The binder covers one face of a helix on the bacterial UPF0102 protein DDW31_08605, along with the loop that follows it and a lysine on a nearby strand. The patch is rich in basic side chains at one end, has threonines and an aspartate in the middle, and presents two tyrosines at the other end.

Target sequence: MKRGEKGEEQAVNHLLEQGCRIAERNWRSGRKGEIDIIAYDGEVLVFVEVKTRSRGSLGGPLEAVTAAKRKQLTRLATDYLYRTGLYGRVDCRFDVVGIMSAPGGVKLEHIRDAFRG

Starting design, a 72-residue helical minibinder: QRRREAFARAMRRIAERMPRMSRAEFHRAMQEAYQQFGDPDEEQIEEFMEAERAYDEMQARARGRRRRRRRQ

The predicted pose of the binder on its target:
């Protein structure tokens, strides 16, 4: 299991604890990229980016997703919605789940509606 | 080449009809065009995203015009 997959697993467990249903993990659109987690929060479809902070940092939210990454995720989400026939039929949002090492153990931060697509 | 021309025609048809479409009609037209092309490239996906923004902006302007028509 790759290191990123351990952080992803922690994010999945968190989303399940929050009452979300997991729809996809590592959904890939050819060479255009992938979406880490796609989940339903009720009837809202949530596209989730999982980020791991560098070791040695304490507290605070993870650095915002870059403009380039936001654009890529928006294109991927659009592709997903159309391919699955969900375009125009569901409300969507983009979340970020940050996984951080801290003195007391691993800390998870969940930023709901982190950016608009 | 032929697929790119068909894509351009489909998007042009949606753009021309957009002012007369309900949101449901617009979304259905966009879905149909997307399905027709199977695996659009990044530039084509961005054109779908731009059409969505254009439709939303058009709808927002229409709501603004209706508010200005309130009795004075």

The binder meets this surface with its second and third helices and the loop between them. Structures and outcomes alike are predictions from modelled interfaces, not measurements. Each candidate is made from the working design, the best so far, and compared with it.

## Candidate 1: position 46

With p.Glu46Asp in helix 3, predicted affinity rises. Binder Glu46 lies against target Arg75 and forms a salt bridge with it. Aspartate, one methylene shorter, keeps the bridge without the packing, while binder Glu42 loses its own bridge to Arg75. The shorter acid may hold the charge pair with less flexibility, but the contacts alone do not explain the gain. Asp46 is carried forward.

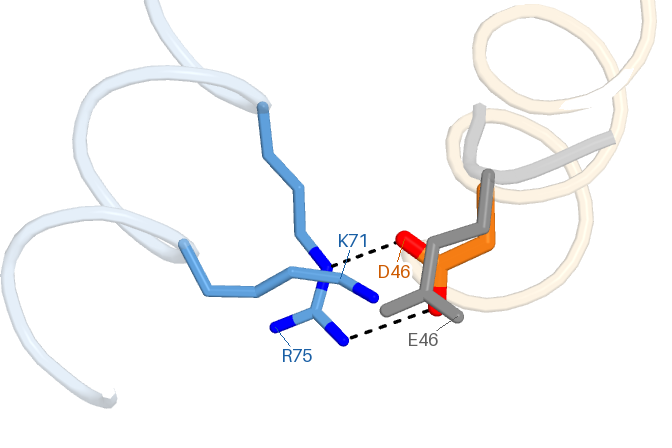
The p.Glu46Asp mutation, with the old side chain gray, the new one orange, and target Lys71 and Arg75 blue. These views use one predicted model apiece and draw its polar contacts as dashes; a bond that most other predictions lack is treated as absent in the text.

## Candidate 2: positions 27 and 46

Combining p.His27Leu with p.Asp46Tyr makes predicted affinity fall sharply. In the working design, His27 in helix 2 touches target Tyr87 and hydrogen-bonds to its backbone, while Asp46 pairs with target Arg75. Leucine cannot make that hydrogen bond, and tyrosine lacks the charge for a salt bridge. The candidate cannot be placed reliably on the target, so the share of each mutation is unknown. Neither is kept.

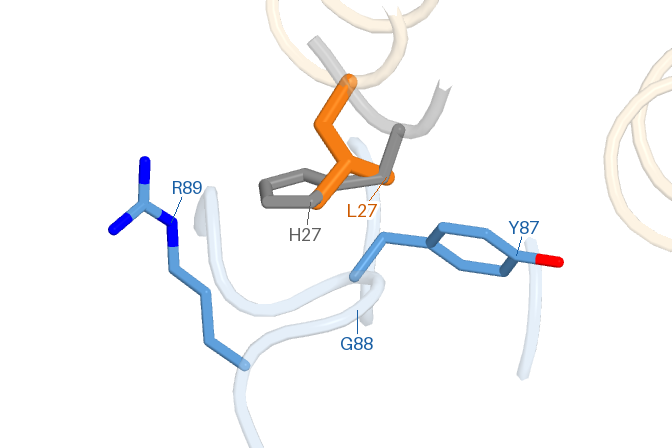
The p.His27Leu mutation beside target Tyr87, Gly88 and Arg89.

## Candidate 3: positions 27 and 30

The helix 2 pair p.His27Gln and p.Met30Leu is expected to hurt. Binder Gln27 still touches target Tyr87 but lacks histidine's hydrogen bond to the backbone. Binder Leu30 rests on target Tyr82, as methionine does. The cost may come from the missing bond or from a branched side chain fitting the ring less well. The working design is unchanged.

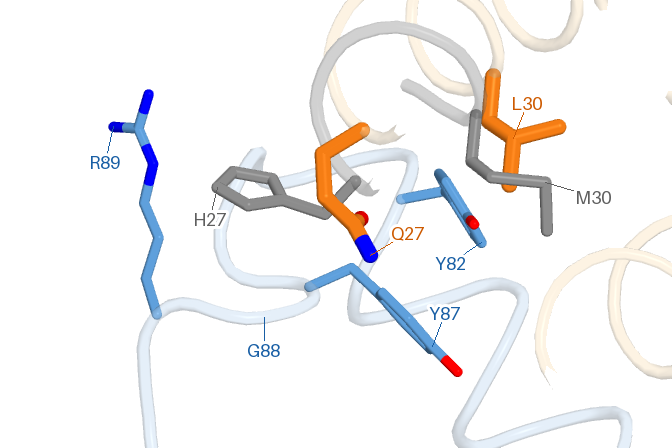
The p.His27Gln and p.Met30Leu mutations with target Tyr82, Tyr87, Gly88 and Arg89.

## Candidate 4: positions 30 and 49

When p.Met30Glu joins p.Met49Tyr, predicted affinity falls steeply. Binder Met30 normally covers target Tyr82, and Met49 in helix 3 lies across target Thr74, Arg75 and Thr78. No dependable model of the new complex emerges. A charge against an aromatic face could be costly, as could a rigid ring crowding the target helix. Both mutations are dropped.

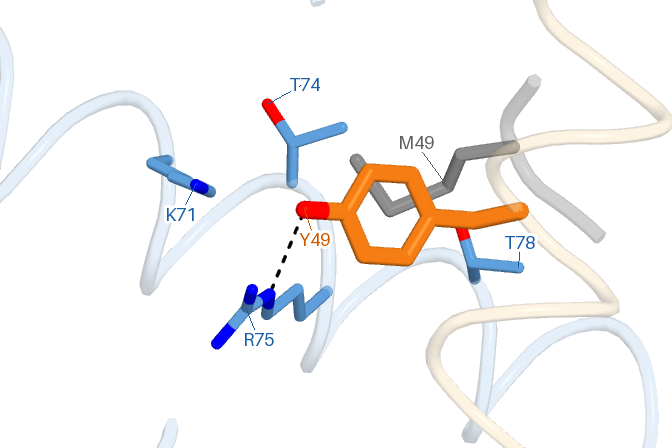
The p.Met49Tyr mutation among target Lys71, Thr74, Arg75 and Thr78.

## Candidate 5: positions 34 and 48

Together, p.Tyr34Asn and p.Phe48Val are expected to hurt badly. Binder Tyr34 in helix 2 and Phe48 in helix 3 both contact target Tyr82, and Tyr34 also hydrogen-bonds to target Asp79. The smaller replacements probably leave Tyr82 poorly enclosed, although the candidate's placement is too uncertain to show it. The working design keeps both rings.

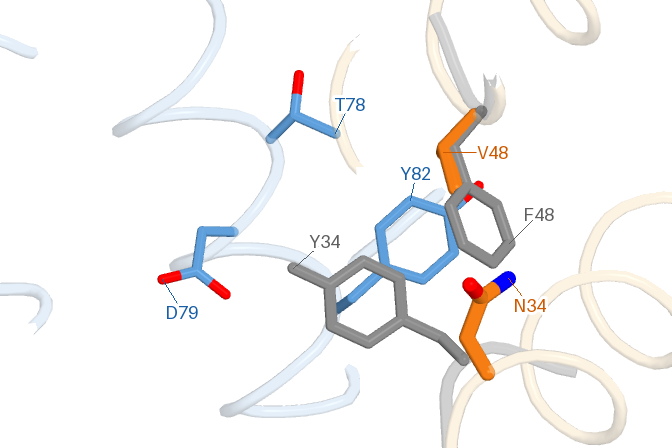
The p.Tyr34Asn and p.Phe48Val mutations laid onto the earlier design's pose, with target Thr78, Asp79 and Tyr82.

## Candidate 6: position 70

With p.Arg70Tyr, predicted affinity is about the same. This position sits in the binder's arginine-rich end of helix 3, where neither side chain makes lasting contact with the target. That probably explains why exchanging a charge for a ring matters so little. Arg70 stays.

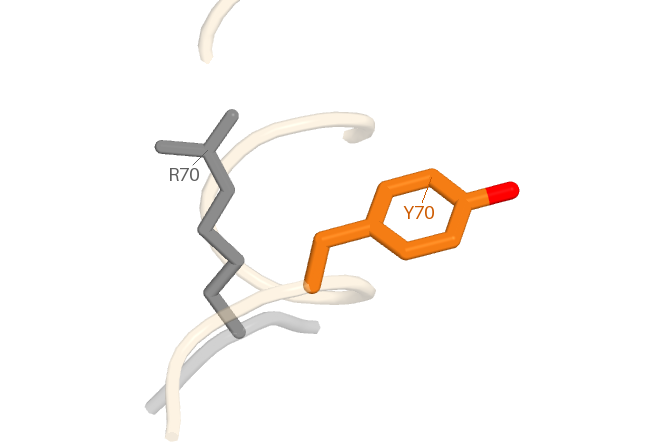
The p.Arg70Tyr mutation, with no target residue near enough to draw.

## Candidate 7: positions 30 and 31

Introducing p.Met30Pro and p.Gln31Gly brings a large fall in predicted affinity. Both original binder residues engage target Tyr82, Met30 by packing and Gln31 through a hydrogen bond to its backbone. Proline and glycine give up those side chains, and side by side they may also destabilize helix 2. The modelled complex is unreliable, and the pair is set aside.

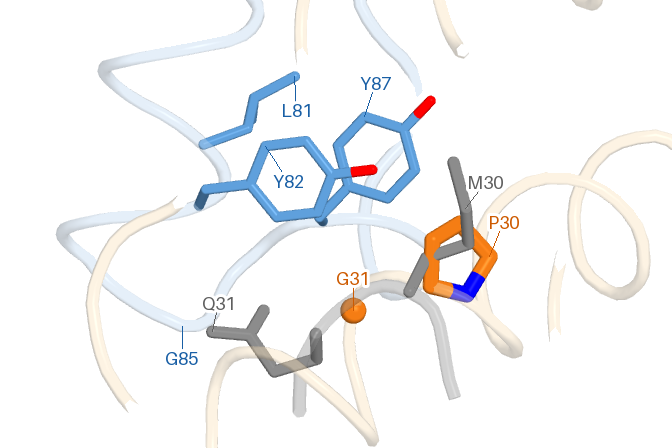
The p.Met30Pro and p.Gln31Gly mutations near target Leu81, Tyr82, Gly85 and Tyr87.

## Candidate 8: position 45

The mutation p.Ile45Leu leaves predicted affinity essentially level. Binder Ile45 in helix 3 sits among target Lys32, Arg75, Thr78 and Asp79. Leucine keeps these contacts apart from Thr78, and binder Asp39 now lies close to the like-charged target Asp79. The site seems to accept either shape of aliphatic side chain. The working design does not change.

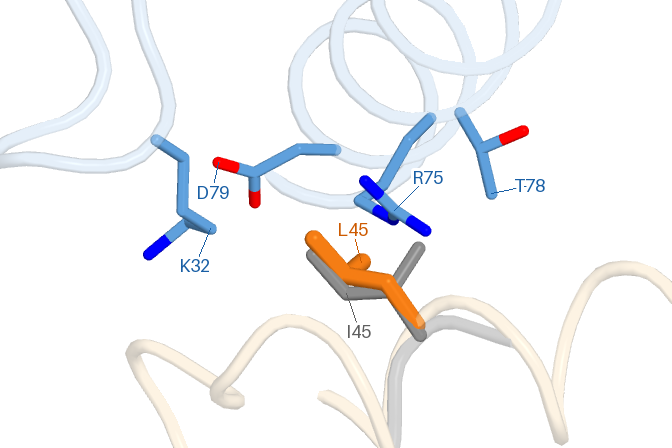
The p.Ile45Leu mutation among target Lys32, Arg75, Thr78 and Asp79.

## Candidate 9: positions 27 and 45

Pairing p.His27Pro with p.Ile45Leu is expected to help. Binder Pro27 gives up the hydrogen bond to the target backbone but nestles against both Tyr87 and Gly88, while Leu45 makes the same contacts as in candidate 8. Elsewhere in the binder, Met30 reaches target Tyr87, Glu42 regains its salt bridge with target Arg75, and Glu52 loses its hydrogen bond to Tyr87.

Since Leu45 alone is neutral, the gain probably comes from proline, by itself or in concert with leucine. Its compact ring may suit the target loop, and proline is generally easier to accommodate near the start of a helix. Both mutations enter the working design.

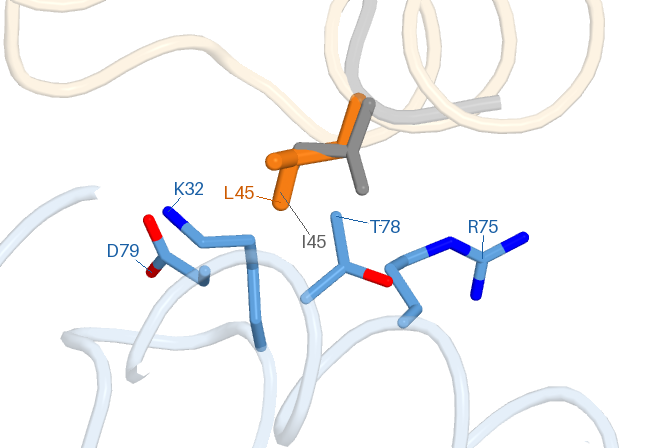
The p.Ile45Leu mutation in this pair, with target Lys32, Arg75, Thr78 and Asp79.

## Candidate 10: positions 27 and 52

With p.Pro27Phe and p.Glu52Trp, predicted affinity falls a long way. Binder Pro27 fits against the target loop, while Glu52 in helix 3 hydrogen-bonds to target Tyr82 and leans on Tyr87. Two bulky rings may overfill the space around Tyr87, and tryptophan also removes the carboxylate. There is no trustworthy arrangement to check this against, and neither mutation is retained.

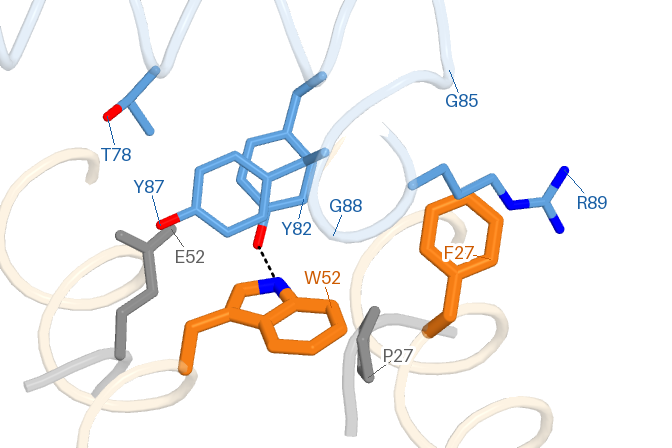
The p.Pro27Phe and p.Glu52Trp mutations with target Thr78, Tyr82, Gly85, Tyr87, Gly88 and Arg89.

## Candidate 11: positions 42 and 49

With p.Glu42Leu and p.Met49Val, both in helix 3, predicted affinity rises. Binder Leu42 loses the salt bridge to target Arg75 but still lies along Lys32 and Arg75, whose long hydrocarbon stems can suit a nonpolar partner. The smaller Val49 touches target Thr74 and Thr78 and no longer reaches Arg75. Binder Asp46 also gains a salt bridge with target Lys71, and binder Phe26 comes against target Tyr87. Neither mutation is tried alone, so the credit belongs to the pair, and both are carried forward.

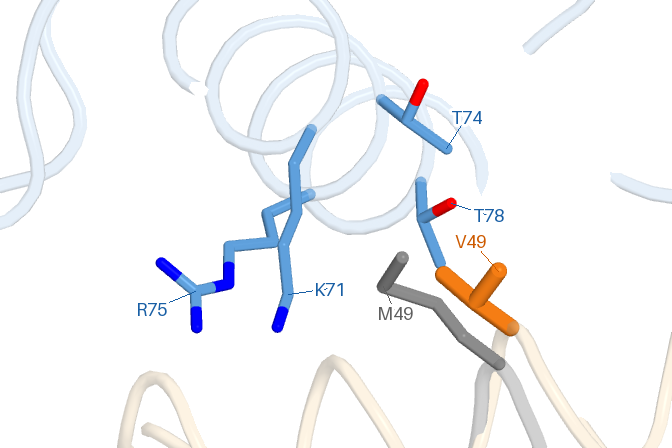
The p.Met49Val mutation beside target Lys71, Thr74, Arg75 and Thr78.

## Candidate 12: positions 30 and 52

The combination of p.Met30Gly and p.Glu52Gln is expected to hurt severely. Binder Met30 spans target Tyr82 and Tyr87, whereas glycine only grazes Tyr82. Binder Gln52 hydrogen-bonds to Tyr87 instead of Tyr82, and Phe26 loses contact with Tyr87. The likely cost is poorer coverage of both target rings. The pair is discarded.

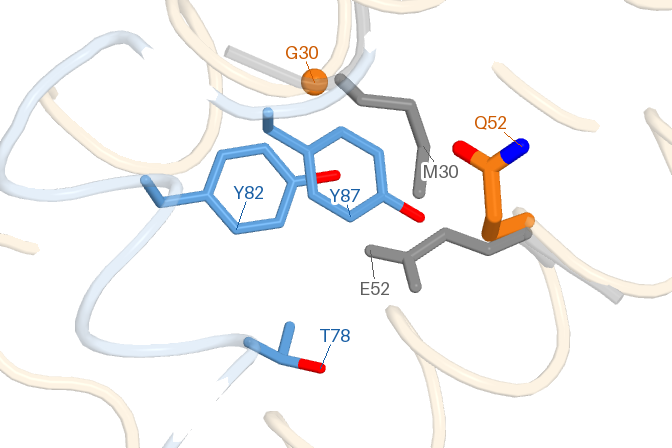
The p.Met30Gly and p.Glu52Gln mutations with target Thr78, Tyr82 and Tyr87.

## Candidate 13: position 26

On its own, p.Phe26Tyr in helix 2 makes predicted affinity fall sharply. Binder Phe26 rests against target Tyr87, and adding just a hydroxyl leaves the complex without a convincing model. There may be no room or hydrogen-bond partner for that group, either at the interface or between the binder's helices. Phe26 remains.

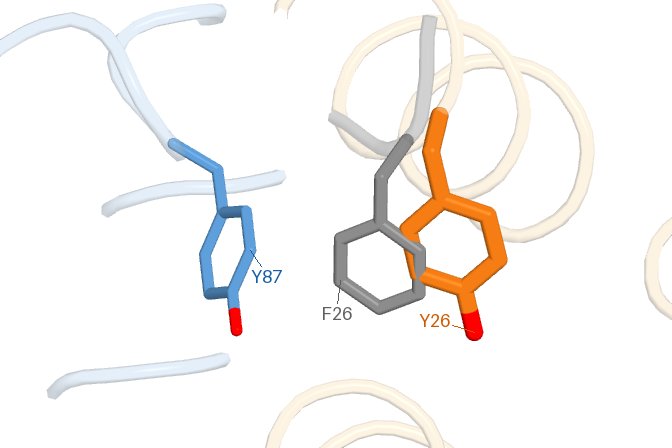
The p.Phe26Tyr mutation next to target Tyr87.

## Candidate 14: positions 68 and 70

After p.Arg68Gly and p.Arg70Tyr, predicted affinity hardly moves. Both binder positions lie near the end of helix 3, with no persistent target contact before or after. These two positive charges appear to contribute little to the modelled interface. The mutations are not adopted.

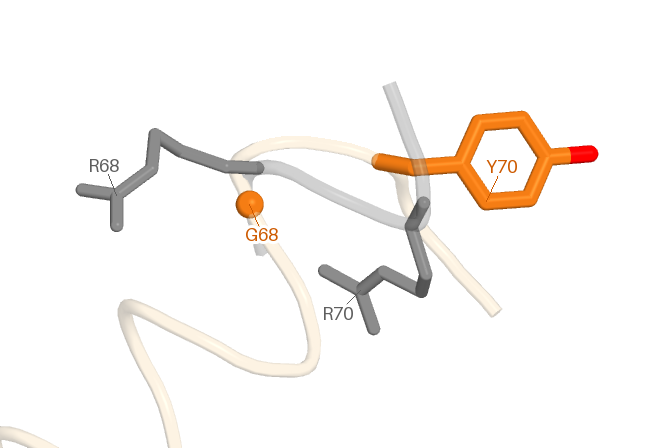
The p.Arg68Gly and p.Arg70Tyr mutations, with no target residue within drawing range.

## Candidate 15: positions 32 and 52

Making p.Glu32Ala alongside p.Glu52Gln is expected to hurt. Binder position 32 in helix 2 has no regular target partner in either form. Gln52 again moves its hydrogen bond from target Tyr82 to Tyr87, and binder Phe26 and Met30 both lose touch with Tyr87. This points toward position 52, though an indirect effect of Ala32 is possible. Both glutamates stay.

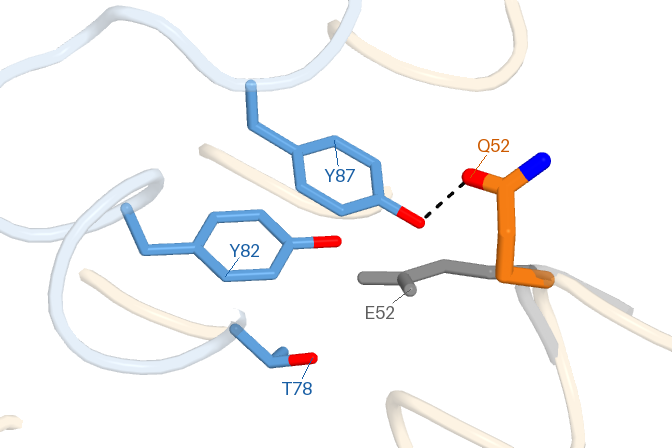
The p.Glu52Gln mutation near target Thr78, Tyr82 and Tyr87.

## Candidate 16: positions 30 and 42

With p.Met30Gly and p.Leu42Pro, predicted affinity falls heavily. Binder Pro42 keeps the contacts with target Lys32 and Arg75 and adds a backbone hydrogen bond to Arg75. Gly30, however, scarcely reaches target Tyr82, binder Phe26 leaves target Tyr87, and binder Glu52 switches its hydrogen bond from Tyr82 to Tyr87. The resemblance to candidate 12 suggests that losing methionine is the main cost, without clearing proline. Neither mutation is kept.

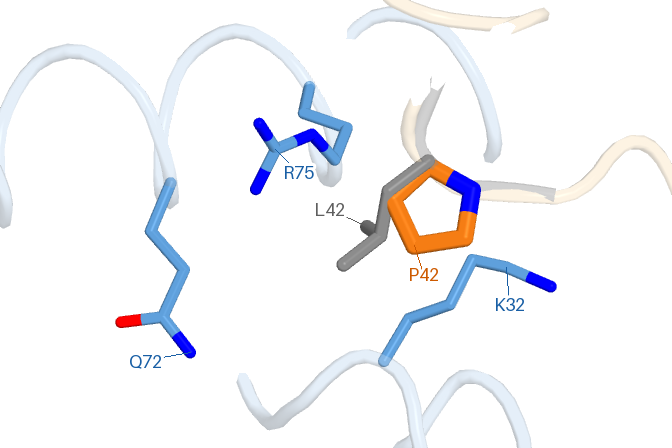
The p.Leu42Pro mutation with target Lys32, Gln72 and Arg75.

## Candidate 17: positions 52 and 59

When p.Glu52Gln comes with p.Gln59Tyr, predicted affinity falls. Binder position 59, further along helix 3, makes no stable target contact with either side chain. Gln52 once more bonds to target Tyr87 in place of Tyr82. Binder Phe26 and Met30 lose Tyr87, and Pro27 loses target Gly88. The recurring pattern suggests that glutamate's bond to Tyr82 helps organize the surrounding packing. The working design stands.

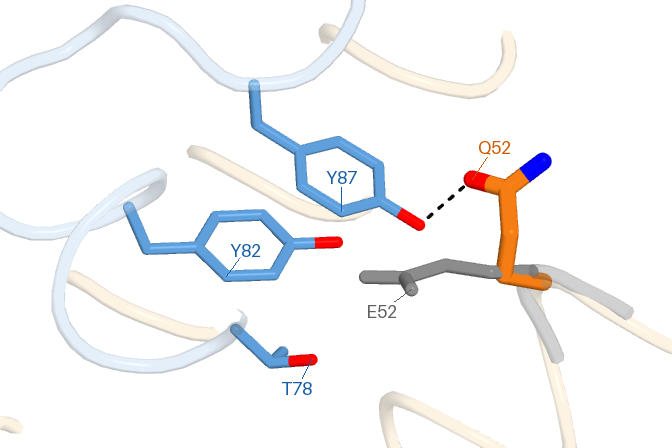
The p.Glu52Gln mutation in this pair, beside target Thr78, Tyr82 and Tyr87.

## Candidate 18: positions 34 and 52

The mutations p.Tyr34Glu and p.Glu52Gln are expected to hurt greatly. In the working design, Tyr34 hydrogen-bonds to target Asp79 and Arg83 and lies against Tyr82 and Arg83. Glutamate removes the ring and would bring a negative charge near Asp79. This may add to the suspected cost of Gln52, but the new complex is too uncertain for its contacts to be read. Both mutations are left out.

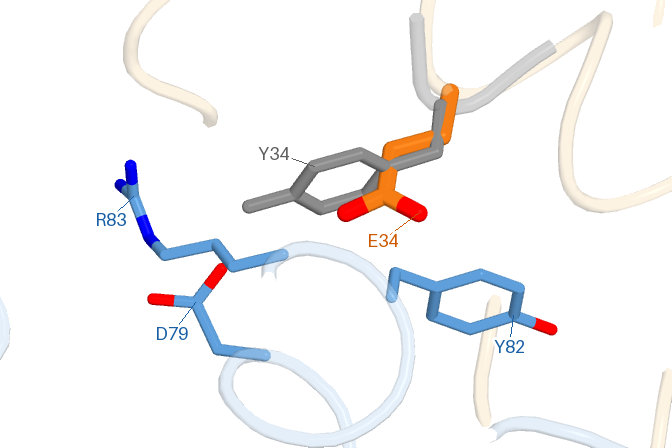
The p.Tyr34Glu mutation laid onto the earlier design's pose, with target Asp79, Tyr82 and Arg83.

## Candidate 19: position 70

Applied to the current working design, p.Arg70Tyr leaves predicted affinity about where it is. As in candidate 6, neither binder side chain settles against the target, so the intervening mutations seem not to have given this position a role. Arg70 is retained.

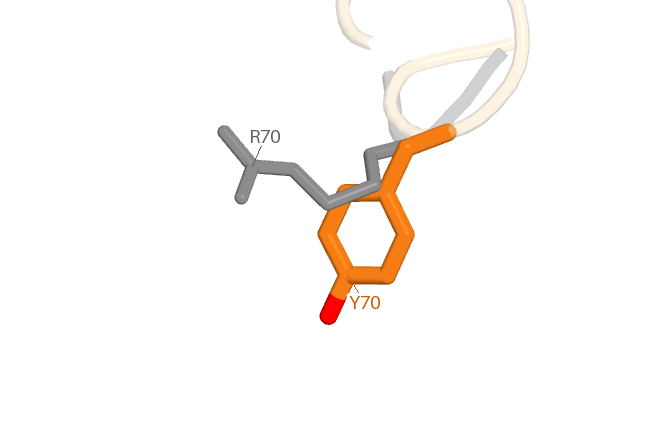
The p.Arg70Tyr mutation, with no target residue close enough to show.

## What the predictions favor

The best design overall is candidate 11, whose modelled interface is confident and whose predicted affinity is far above that of the start. It carries p.His27Pro, p.Glu42Leu, p.Ile45Leu, p.Glu46Asp and p.Met49Val.

Final sequence: QRRREAFARAMRRIAERMPRMSRAEFPRAMQEAYQQFGDPDLEQLDEFVEAERAYDEMQARARGRRRRRRRQ

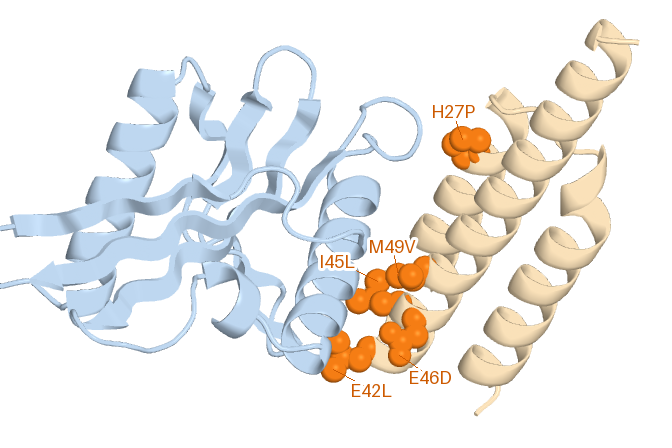
The whole final complex, with the target pale blue, the binder pale orange and the side chains that differ from the start as orange spheres.

Around target Tyr82 and Tyr87, the predictions favor close, largely nonpolar cover from the binder: phenylalanine at 26, a compact proline at 27, a flexible methionine at 30, and aromatic rings at 34 and 48. Hydrogen bonds border this cluster, from binder Gln31 and Glu52 to target Tyr82 and from binder Tyr34 to target Asp79 and Arg83. Most of these preferences are inferred from paired mutations, and only Phe26 is changed alone.

At the basic end, the predictions favor aliphatic side chains with well-placed acids. Binder Leu42 and Leu45 lie along target Lys32 and Arg75, with isoleucine about as good at 45 where they are compared directly. Binder Val49 meets the target threonines, and the short Asp46 bridges target Lys71 and Arg75. The model also includes contacts that no candidate tests: binder Asp39 pairs with target Lys32 and Arg83, the backbone of binder Pro40 bonds to Lys32, and binder Arg53 bonds to the backbone of target Gly117.

The predictions argue against a hydroxyl on the ring at binder position 26, and against combinations that put glycine, proline or a charge at 30, remove the rings at 34 and 48, replace the acids at 46 and 52 with neutral side chains, or add bulky rings at 27 and 49. The mutations tried at 68 and 70, away from the target, offer no predicted gain.